Fitting a nanobody to a response regulator domain

Any site on a protein surface poses the same chemical problem: water is already there. A binder has to displace it, matching nonpolar shapes closely and finding new partners for the polar groups it buries. Our target is a response regulatory domain-containing protein from the Parcubacteria group, and our binder is a nanobody. All the structures and outcomes here are computer predictions, and none has been tested experimentally.

Here is the target: MYKVLFVDDHKPFLEMYSLKFSQSGFETAVCQDSSKVLELARQTRPDIIFLDLVMGKHDGIEVLKQLKSTLETKWIPVVMFSNIDNAADRDLCIKNGASHYLVKIRFTPTELAEYARKVLTLM

And here is the starting nanobody: QVQLVETGGGLVQPGGSLKLSCAASGSNVLILRMGWYRQAPGKQRELVATMTWRGKIESEDSVKGRFTISRDNAKNTVYLQMNSLKPEDTAVYYCNAIGLRGGITEYWGQGTQVTVSS

The predicted pose of the binder on its target:
């Protein structure tokens, strides 16, 4: 069973995606607090992380940098999942080690679960 | 658009070695798997070795122990170190990649000739 970690400060989004992914056969973890993402990733050892770019006080890019500079977590693919749709933010995330950059309005929860299954089965 | 560029083919004597290299280029594409297939004249293209982003390897039995696949994820580059080469290894070697941008797409290089002959 693949394990997925969602990081987003919007609780209704976390609940919606967590429910759909659990119904789709994933084990899910969620994190609303950007300061706790690294420790949660160490504890849960997710197979993939979906990370929001804009989260309250902390930029998702800083969480991304932290995950990619830490030995226990740097190998976990981090996919940005953001409302922000511009090349500058995308290119910055990729430069800092994001595996992919996805725009939220282009996906339903079902489509993201299908994406995750494709990625994890081919990775 | 993803492009694959192979290098490293050539003519080598039996027992010799070659190292193939293939670099993938493209913006905002997740390269999930890269590897090598080969095709000898009159034969079907066959798997040689593939490696996923996480390092999971699949290889054909006839090359195990002689060929080593490796990957540099930062450069989106895959390598094939071919040792103890035999005339049976003579083929065009094609780089292959599975990438994700909007959907899953398979990409192929143009191929590089490997000839094992005295």
């Amino acid at each position: 069973m693949y394990k997925v970690l969602f990081v987003d400060d919007h609780k209704p989004f976390l609940e919606m995606y967590s429910l759909k992914f659990s119904q789709s056969g994933f084990e899910t973890a969620v994190c609303q607090d950007s300061s706790k993402v690294l420790e949660l990733a160490r504890q849960t050892r997710p197979d993939i992380i979906f990370l929001d770019l804009v989260m309250g006080k902390h930029d998702g890019i800083e969480v991304l940098k932290q995950l990619k500079s830490t030995l226990e977590t740097k190998w976990i693919p981090v996919v940005m999942f953001s409302n922000i749709d511009n090349a500058a933010d995308r290119d910055l995330c990729i430069k800092n080690g994001a595996s992919h950059y996805l725009v939220k309005i282009r996906f339903t929860p079902t489509e993201l679960a299908e994406y995750a299954r494709k990625v994890l089965t081919l990775m | 658009q993803v492009q694959l560029v192979e290098t490293g083919g050539g003519l080598v004597q039996p027992g010799g070695s070659l190292k193939l290299s293939c670099a993938a280029s493209g913006s905002n594409v997740l390269i999930l798997r890269m590897g090598w297939y080969r095709q000898a004249p009159g034969k079907q293209r066959e798997l040689v070795a593939t490696m996923t982003w996480r390092g999971k390897i699949e290889s054909e039995d006839s090359v195990k122990g002689r060929f080593t696949i490796s990957r540099d994820n930062a450069k989106n580059t895959v390598y094939l170190q071919m040792n103890s080469l035999k005339p049976e290894d003579t083929a065009v070697y094609y780089c292959n990649a599975i990438g994700l941008r909007g959907g899953i797409t398979e990409y192929w290089g143009q191929g590089t000739q490997v000839t094992v002959s005295s």

Numbering runs sequentially along each chain, with no antibody scheme. We compare each mutant with the best design so far, beginning with this one, which the model cannot place confidently on the target.

We start with p.Arg54Pro in CDR2, where the arginine has no reliable partner to point to. If the binder takes on this substitution, its engagement with the target will likely be impaired. The mutant has no settled position either. Proline removes both a charge and a backbone hydrogen-bond donor, and either loss could matter.

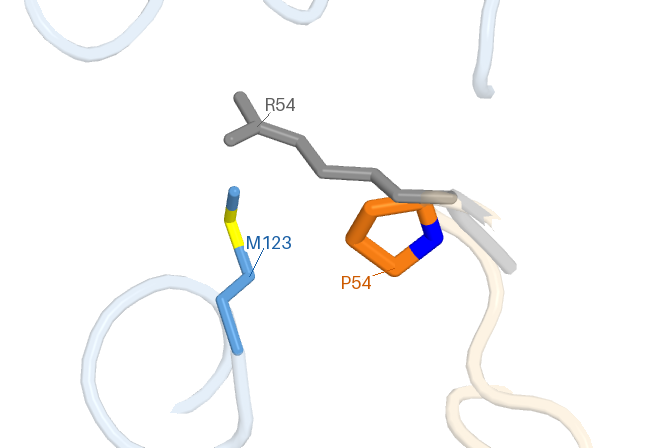
Here is p.Arg54Pro near target Met123, with the old side chain gray, the new one orange and the target blue. Throughout, dashed lines are the polar contacts of just the one model drawn; some don't hold up in repeat predictions, and the text doesn't count them.

Next comes p.Leu30Ser in CDR1, again at a residue without known contacts. This variant shows poorer predicted binding. Serine offers much less nonpolar surface than leucine, but with the placement still uncertain, we cannot tie that to the result.

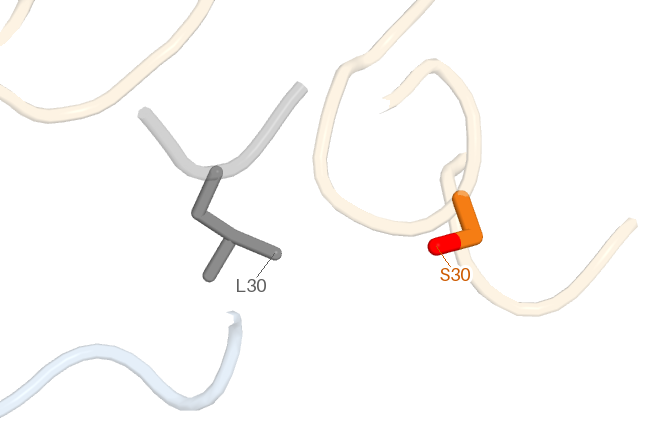
The p.Leu30Ser substitution appears with no target residue close enough to draw.

Now take a pair, p.Leu32Glu in CDR1 and p.Arg54Ile in CDR2, neither old residue having a dependable contact. Together they are likely detrimental to binding. One adds a negative charge and the other removes a positive one. No clear arrangement emerges, and we cannot divide the blame.

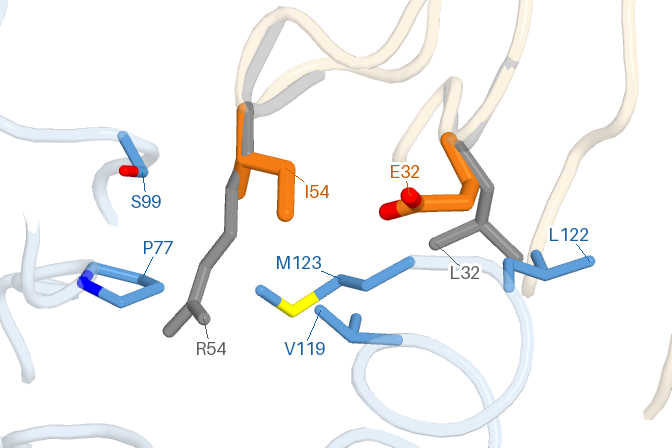
We see p.Leu32Glu and p.Arg54Ile with target Pro77, Ser99, Val119, Leu122 and Met123.

Another mutant combines p.Leu30Tyr with p.Thr52Asn in CDR2, where the threonine also lacks an established partner. Predicted binding drops. The binder remains unplaced, so there are no trustworthy contacts to explain why.

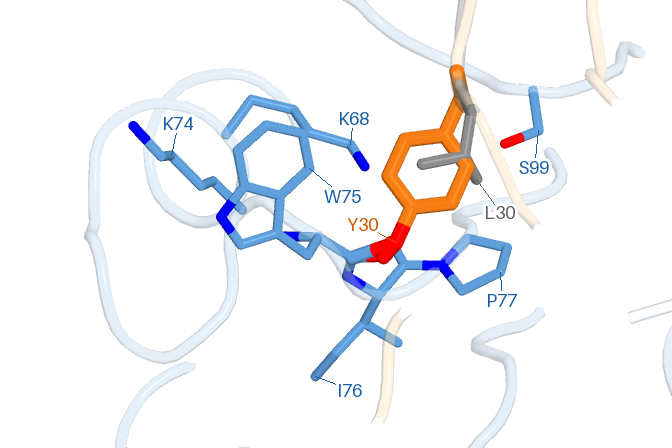
The p.Leu30Tyr substitution is shown with target Lys74, Trp75, Ile76 and Pro77.

With p.Asn28Leu, we replace a polar CDR1 residue whose surroundings are equally unresolved. Versus the best design so far, this is probably an equally good binder. The leucine brushes target Lys95, Asn96 and Gly97, perhaps too lightly to count. We keep the asparagine.

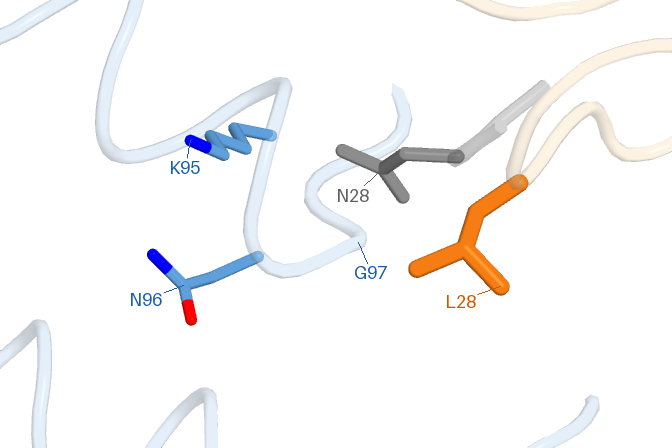
Here p.Asn28Leu lies beside target Lys95, Asn96 and Gly97.

Then p.Leu32Trp puts a large ring system in place of the leucine, still without defined contacts. In the model, it appears to impair binding. There is again no convincing placement, and added bulk is only a guess at the cause. We still have the starting sequence.

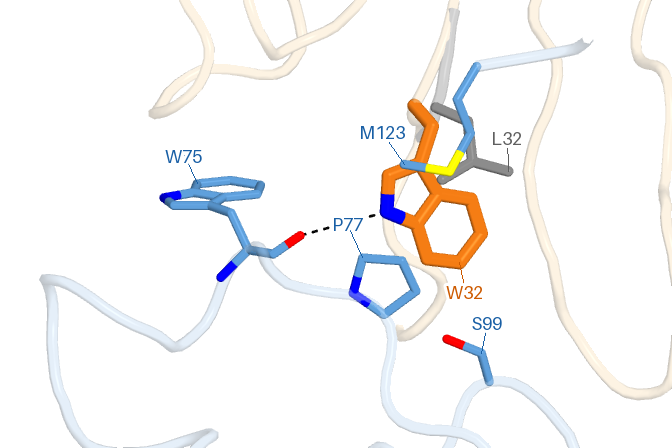
The view shows p.Leu32Trp with target Trp75, Pro77, Ser99 and Met123.

Consider p.Ser27Tyr, at a small CDR1 residue with no assignable partner. If the binder takes this on, its engagement will likely be greatly enhanced. The complex now has a definable arrangement, yet the tyrosine only grazes target Lys95. That hardly explains so large a gain; the ring may instead influence how the loop sits. This becomes the best design so far.

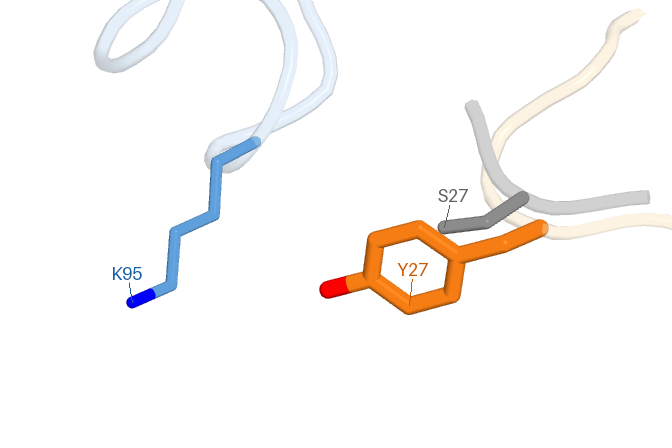
We see p.Ser27Tyr beside target Lys95.

In CDR3, p.Arg101Asn replaces an arginine that lightly touches target Ile94 and Ser99. The variant shows far poorer predicted binding. The asparagine just meets target His100, and the whole binder shifts: its Leu30 leaves target Pro77, its Leu100 leaves Ser99, and its Asn28 moves toward Arg90. Perhaps a short polar side chain cannot reach Ile94 and help hold the original arrangement.

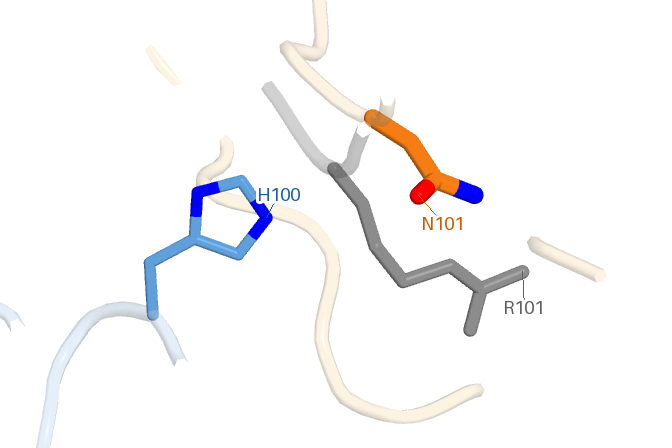
The p.Arg101Asn substitution appears next to target His100.

At the same arginine, with the same faint contacts, we have p.Arg101Tyr. Relative to the best design so far, it is likely neutral for binding. The tyrosine rests against target Ile94, which suggests that reach matters more here than positive charge. Arginine stays.

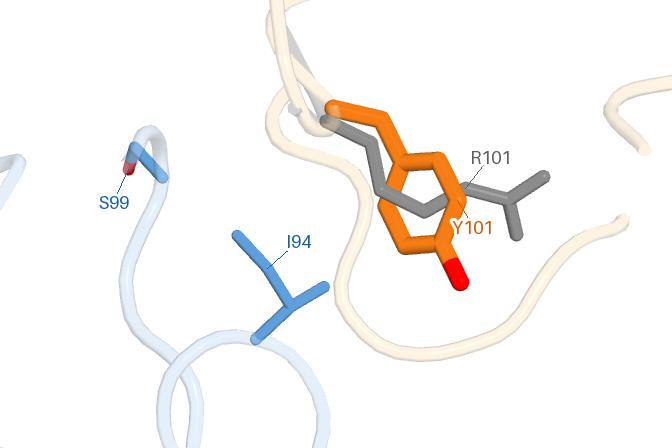
Here is p.Arg101Tyr with target Ile94 and Ser99.

Next door, p.Gly102Leu changes a glycine whose backbone hydrogen-bonds to the target's Ser99 backbone and to His100. Predicted binding drops sharply. The leucine makes no lasting contact and the binder moves, its Leu30 coming off target Pro77 and its Leu32 off Met123. Glycine can approach closely and adopt backbone angles that other residues find costly, and this spot probably needs that freedom.

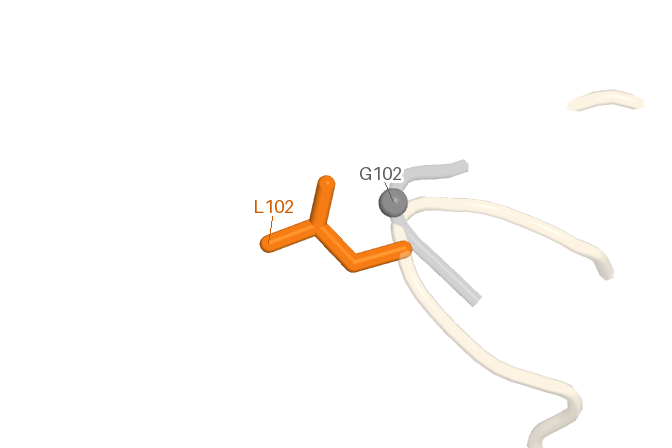
The p.Gly102Leu substitution is shown with no target residue in drawing range.

Now we pair p.Trp53Phe in CDR2 with p.Ile104Leu in CDR3. The tryptophan lies against target Trp75 and Met123, and the isoleucine against Lys118, Val119 and Leu122. Versus the best design so far, this mutant is probably the stronger binder. Phenylalanine keeps both partners, while leucine keeps Lys118 and Leu122 and gives up Val119. A better fit of nonpolar shapes is plausible, though the contacts do not show it and neither substitution can claim the credit alone. Both carry forward.

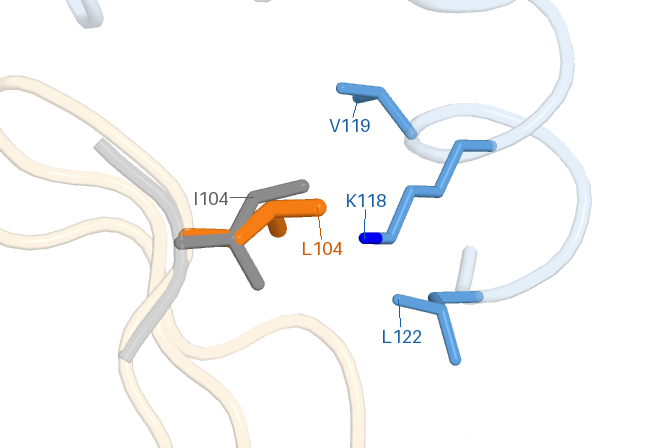
We see p.Ile104Leu against target Lys118, Val119 and Leu122.

Those positions change again in p.Phe53Arg with p.Leu104Phe, starting from the contacts just described. The pair appears to impair modelled binding severely. Yet arginine still meets target Trp75 and Met123, and phenylalanine meets Lys118, Val119 and Leu122. Touching the same residues does not guarantee a good fit. A charge against nonpolar groups could be costly, as could a rigid ring crowding the helix, and we cannot separate the two.

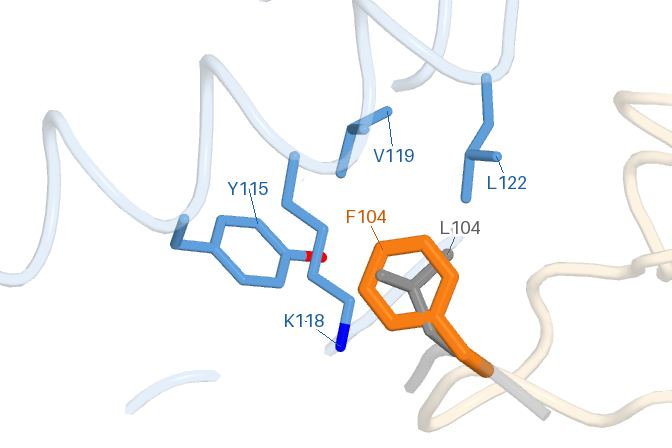
Here p.Leu104Phe sits with target Tyr115, Lys118, Val119 and Leu122.

Back at the arginine that skims target Ile94 and Ser99, we have p.Arg101Lys. If the binder takes this on, its engagement will likely be preserved. Lysine makes the same light contacts, consistent with a position that accepts various far-reaching side chains. We retain arginine.

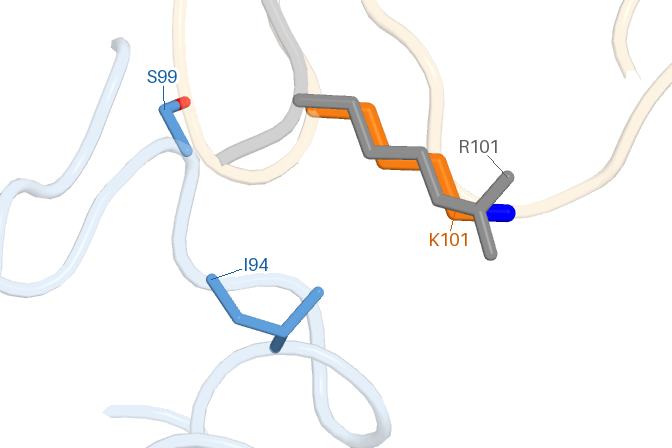
The view shows p.Arg101Lys near target Ile94 and Ser99.

In p.Leu30Trp, the old leucine rests on target Pro77. The variant shows essentially unchanged predicted binding. Tryptophan spreads across target Ile48, Pro77, Val79, Ser99, His100, Val119 and Met123, but the binder shifts, pulling its Leu32 from Met123 and its Thr52 from Leu122. The gains and losses seem to cancel, so leucine remains.

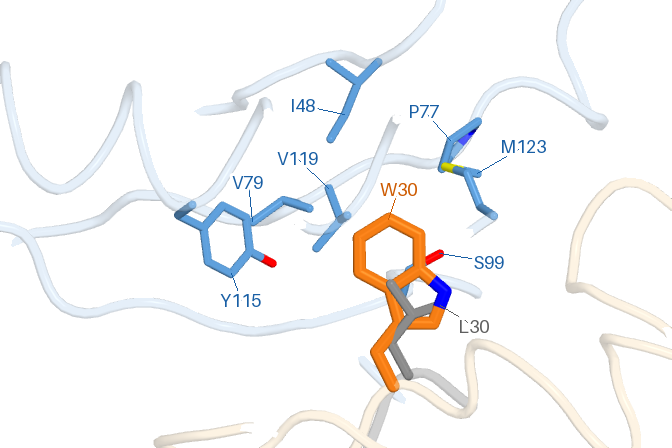
We see p.Leu30Trp among target Ile48, Pro77, Val79, Ser99, Tyr115, Val119 and Met123.

With p.Leu104Met, we replace the leucine lying on target Lys118 and Leu122. This is likely neutral for binding. Methionine also reaches Val119, while binder Gly103 gains a backbone bond to target Ser99 and Gly102 loses its bond to His100. A flexible nonpolar chain apparently serves about as well, and we keep leucine.

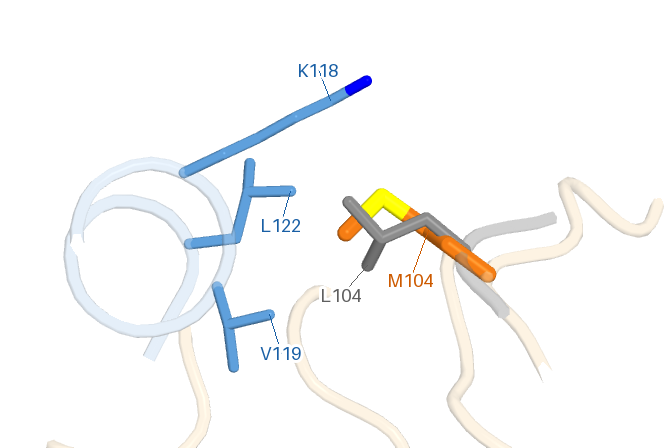
Here is p.Leu104Met with target Lys118, Val119 and Leu122.

In CDR1, p.Arg33Ile replaces an arginine that only just reaches target Leu122. Predicted binding drops. The isoleucine actually sits more firmly on Leu122, and binder Asn28 adds a contact with target Gly97, so the contacts do not account for the loss. Arginine may contribute through its charge or by supporting the binder's loops.

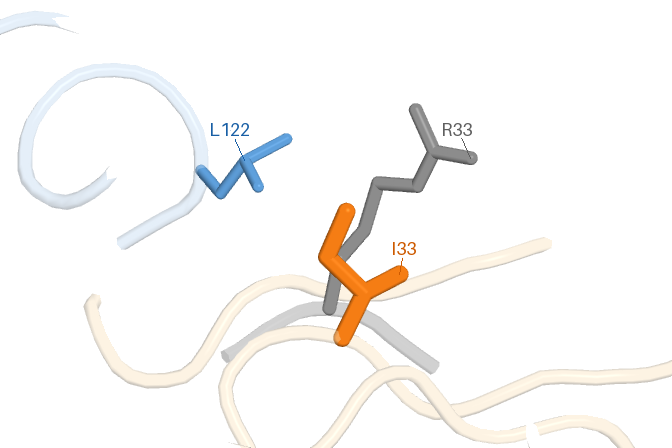
The p.Arg33Ile substitution appears beside target Leu122.

Take p.Leu32Ile together with p.Phe53Ile. The leucine contacts target Val119, Leu122 and Met123, and the phenylalanine Trp75 and Met123. Versus the best design so far, this is probably an equally good binder. The isoleucines keep all those partners except Val119, with small gains and losses elsewhere. Nonpolar character may matter more here than exact shape, although opposing effects could be cancelling. Neither is kept.

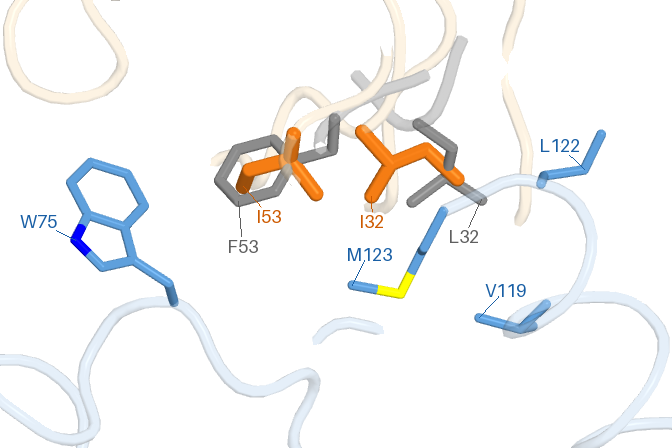
We see p.Leu32Ile and p.Phe53Ile with target Trp75, Val119, Leu122 and Met123.

In CDR3, p.Leu100Phe enlarges a side chain that sits against target Ser99 and Val119. It appears to improve modelled binding. The ring keeps those partners and adds Pro77, Val79, His100 and Tyr115, while the residue's backbone hydrogen-bonds to Ser99. Binder Arg101 settles onto target Ile94, and Gly103 bonds to the Ser99 backbone. Some contacts go, including binder Phe53 with target Met123 and the hydrogen bonds from binder Asn28 and Gly102 to target Lys95 and His100, respectively. The ring probably fills a largely nonpolar hollow that leucine left partly empty, and we keep it.

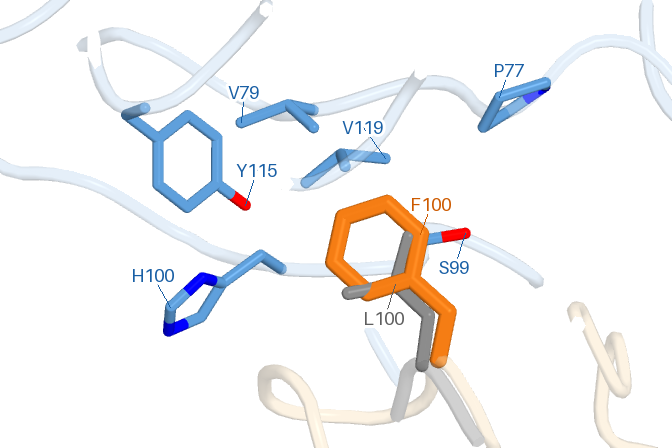
Here p.Leu100Phe lies among target Pro77, Val79, Ser99, His100, Tyr115 and Val119.

That gives us the best design overall, carrying p.Ser27Tyr, p.Trp53Phe, p.Leu100Phe and p.Ile104Leu. It is predicted to bind far better than the start, with a confidently modelled interface.

Its sequence is: QVQLVETGGGLVQPGGSLKLSCAASGYNVLILRMGWYRQAPGKQRELVATMTFRGKIESEDSVKGRFTISRDNAKNTVYLQMNSLKPEDTAVYYCNAIGFRGGLTEYWGQGTQVTVSS

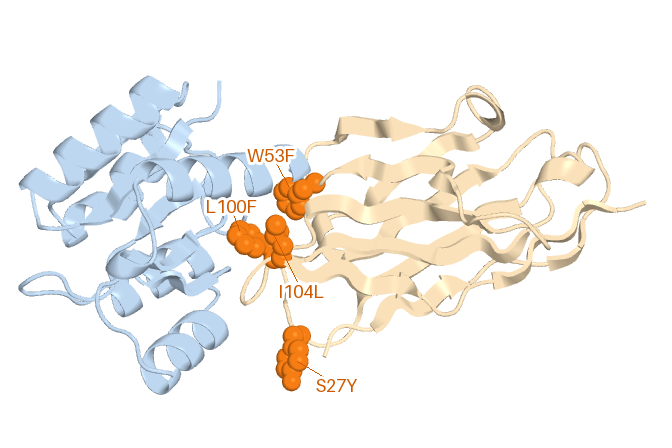
The final complex has the target in pale blue, the binder in pale orange and the substituted side chains as orange spheres.

So what does this target want? The predictions favor an aromatic ring at binder position 100, between target Pro77, Val79, Tyr115 and Val119. Around it they favor nonpolar side chains: leucine at 30 on Pro77, leucine at 32 on Leu122 and Met123, phenylalanine at 53 on Trp75, and leucine or methionine at 104 along the helix bearing Lys118 and Leu122.

Polar contacts complete the modelled interface. Binder Gly102 and Gly103 pair with the backbone of target Ser99. Binder Thr52 and Arg54 hydrogen-bond to the backbone of target Met123, and Arg54 also forms a salt bridge with Asp47. The predictions further favor arginine, lysine or tyrosine at binder position 101, near target Ile94, and tyrosine at 27, although direct contact does not explain its benefit.

They argue against asparagine at 101, a bulky replacement for Gly102, isoleucine at 33, and arginine at 53 combined with phenylalanine at 104. Losing Arg54 or making position 32 acidic or very large also looks unwise, though that evidence comes from uncertain placements and partly from paired substitutions. Extra contact alone is a poor guide: the predictions favor filling space while leaving the rest of the binder seated.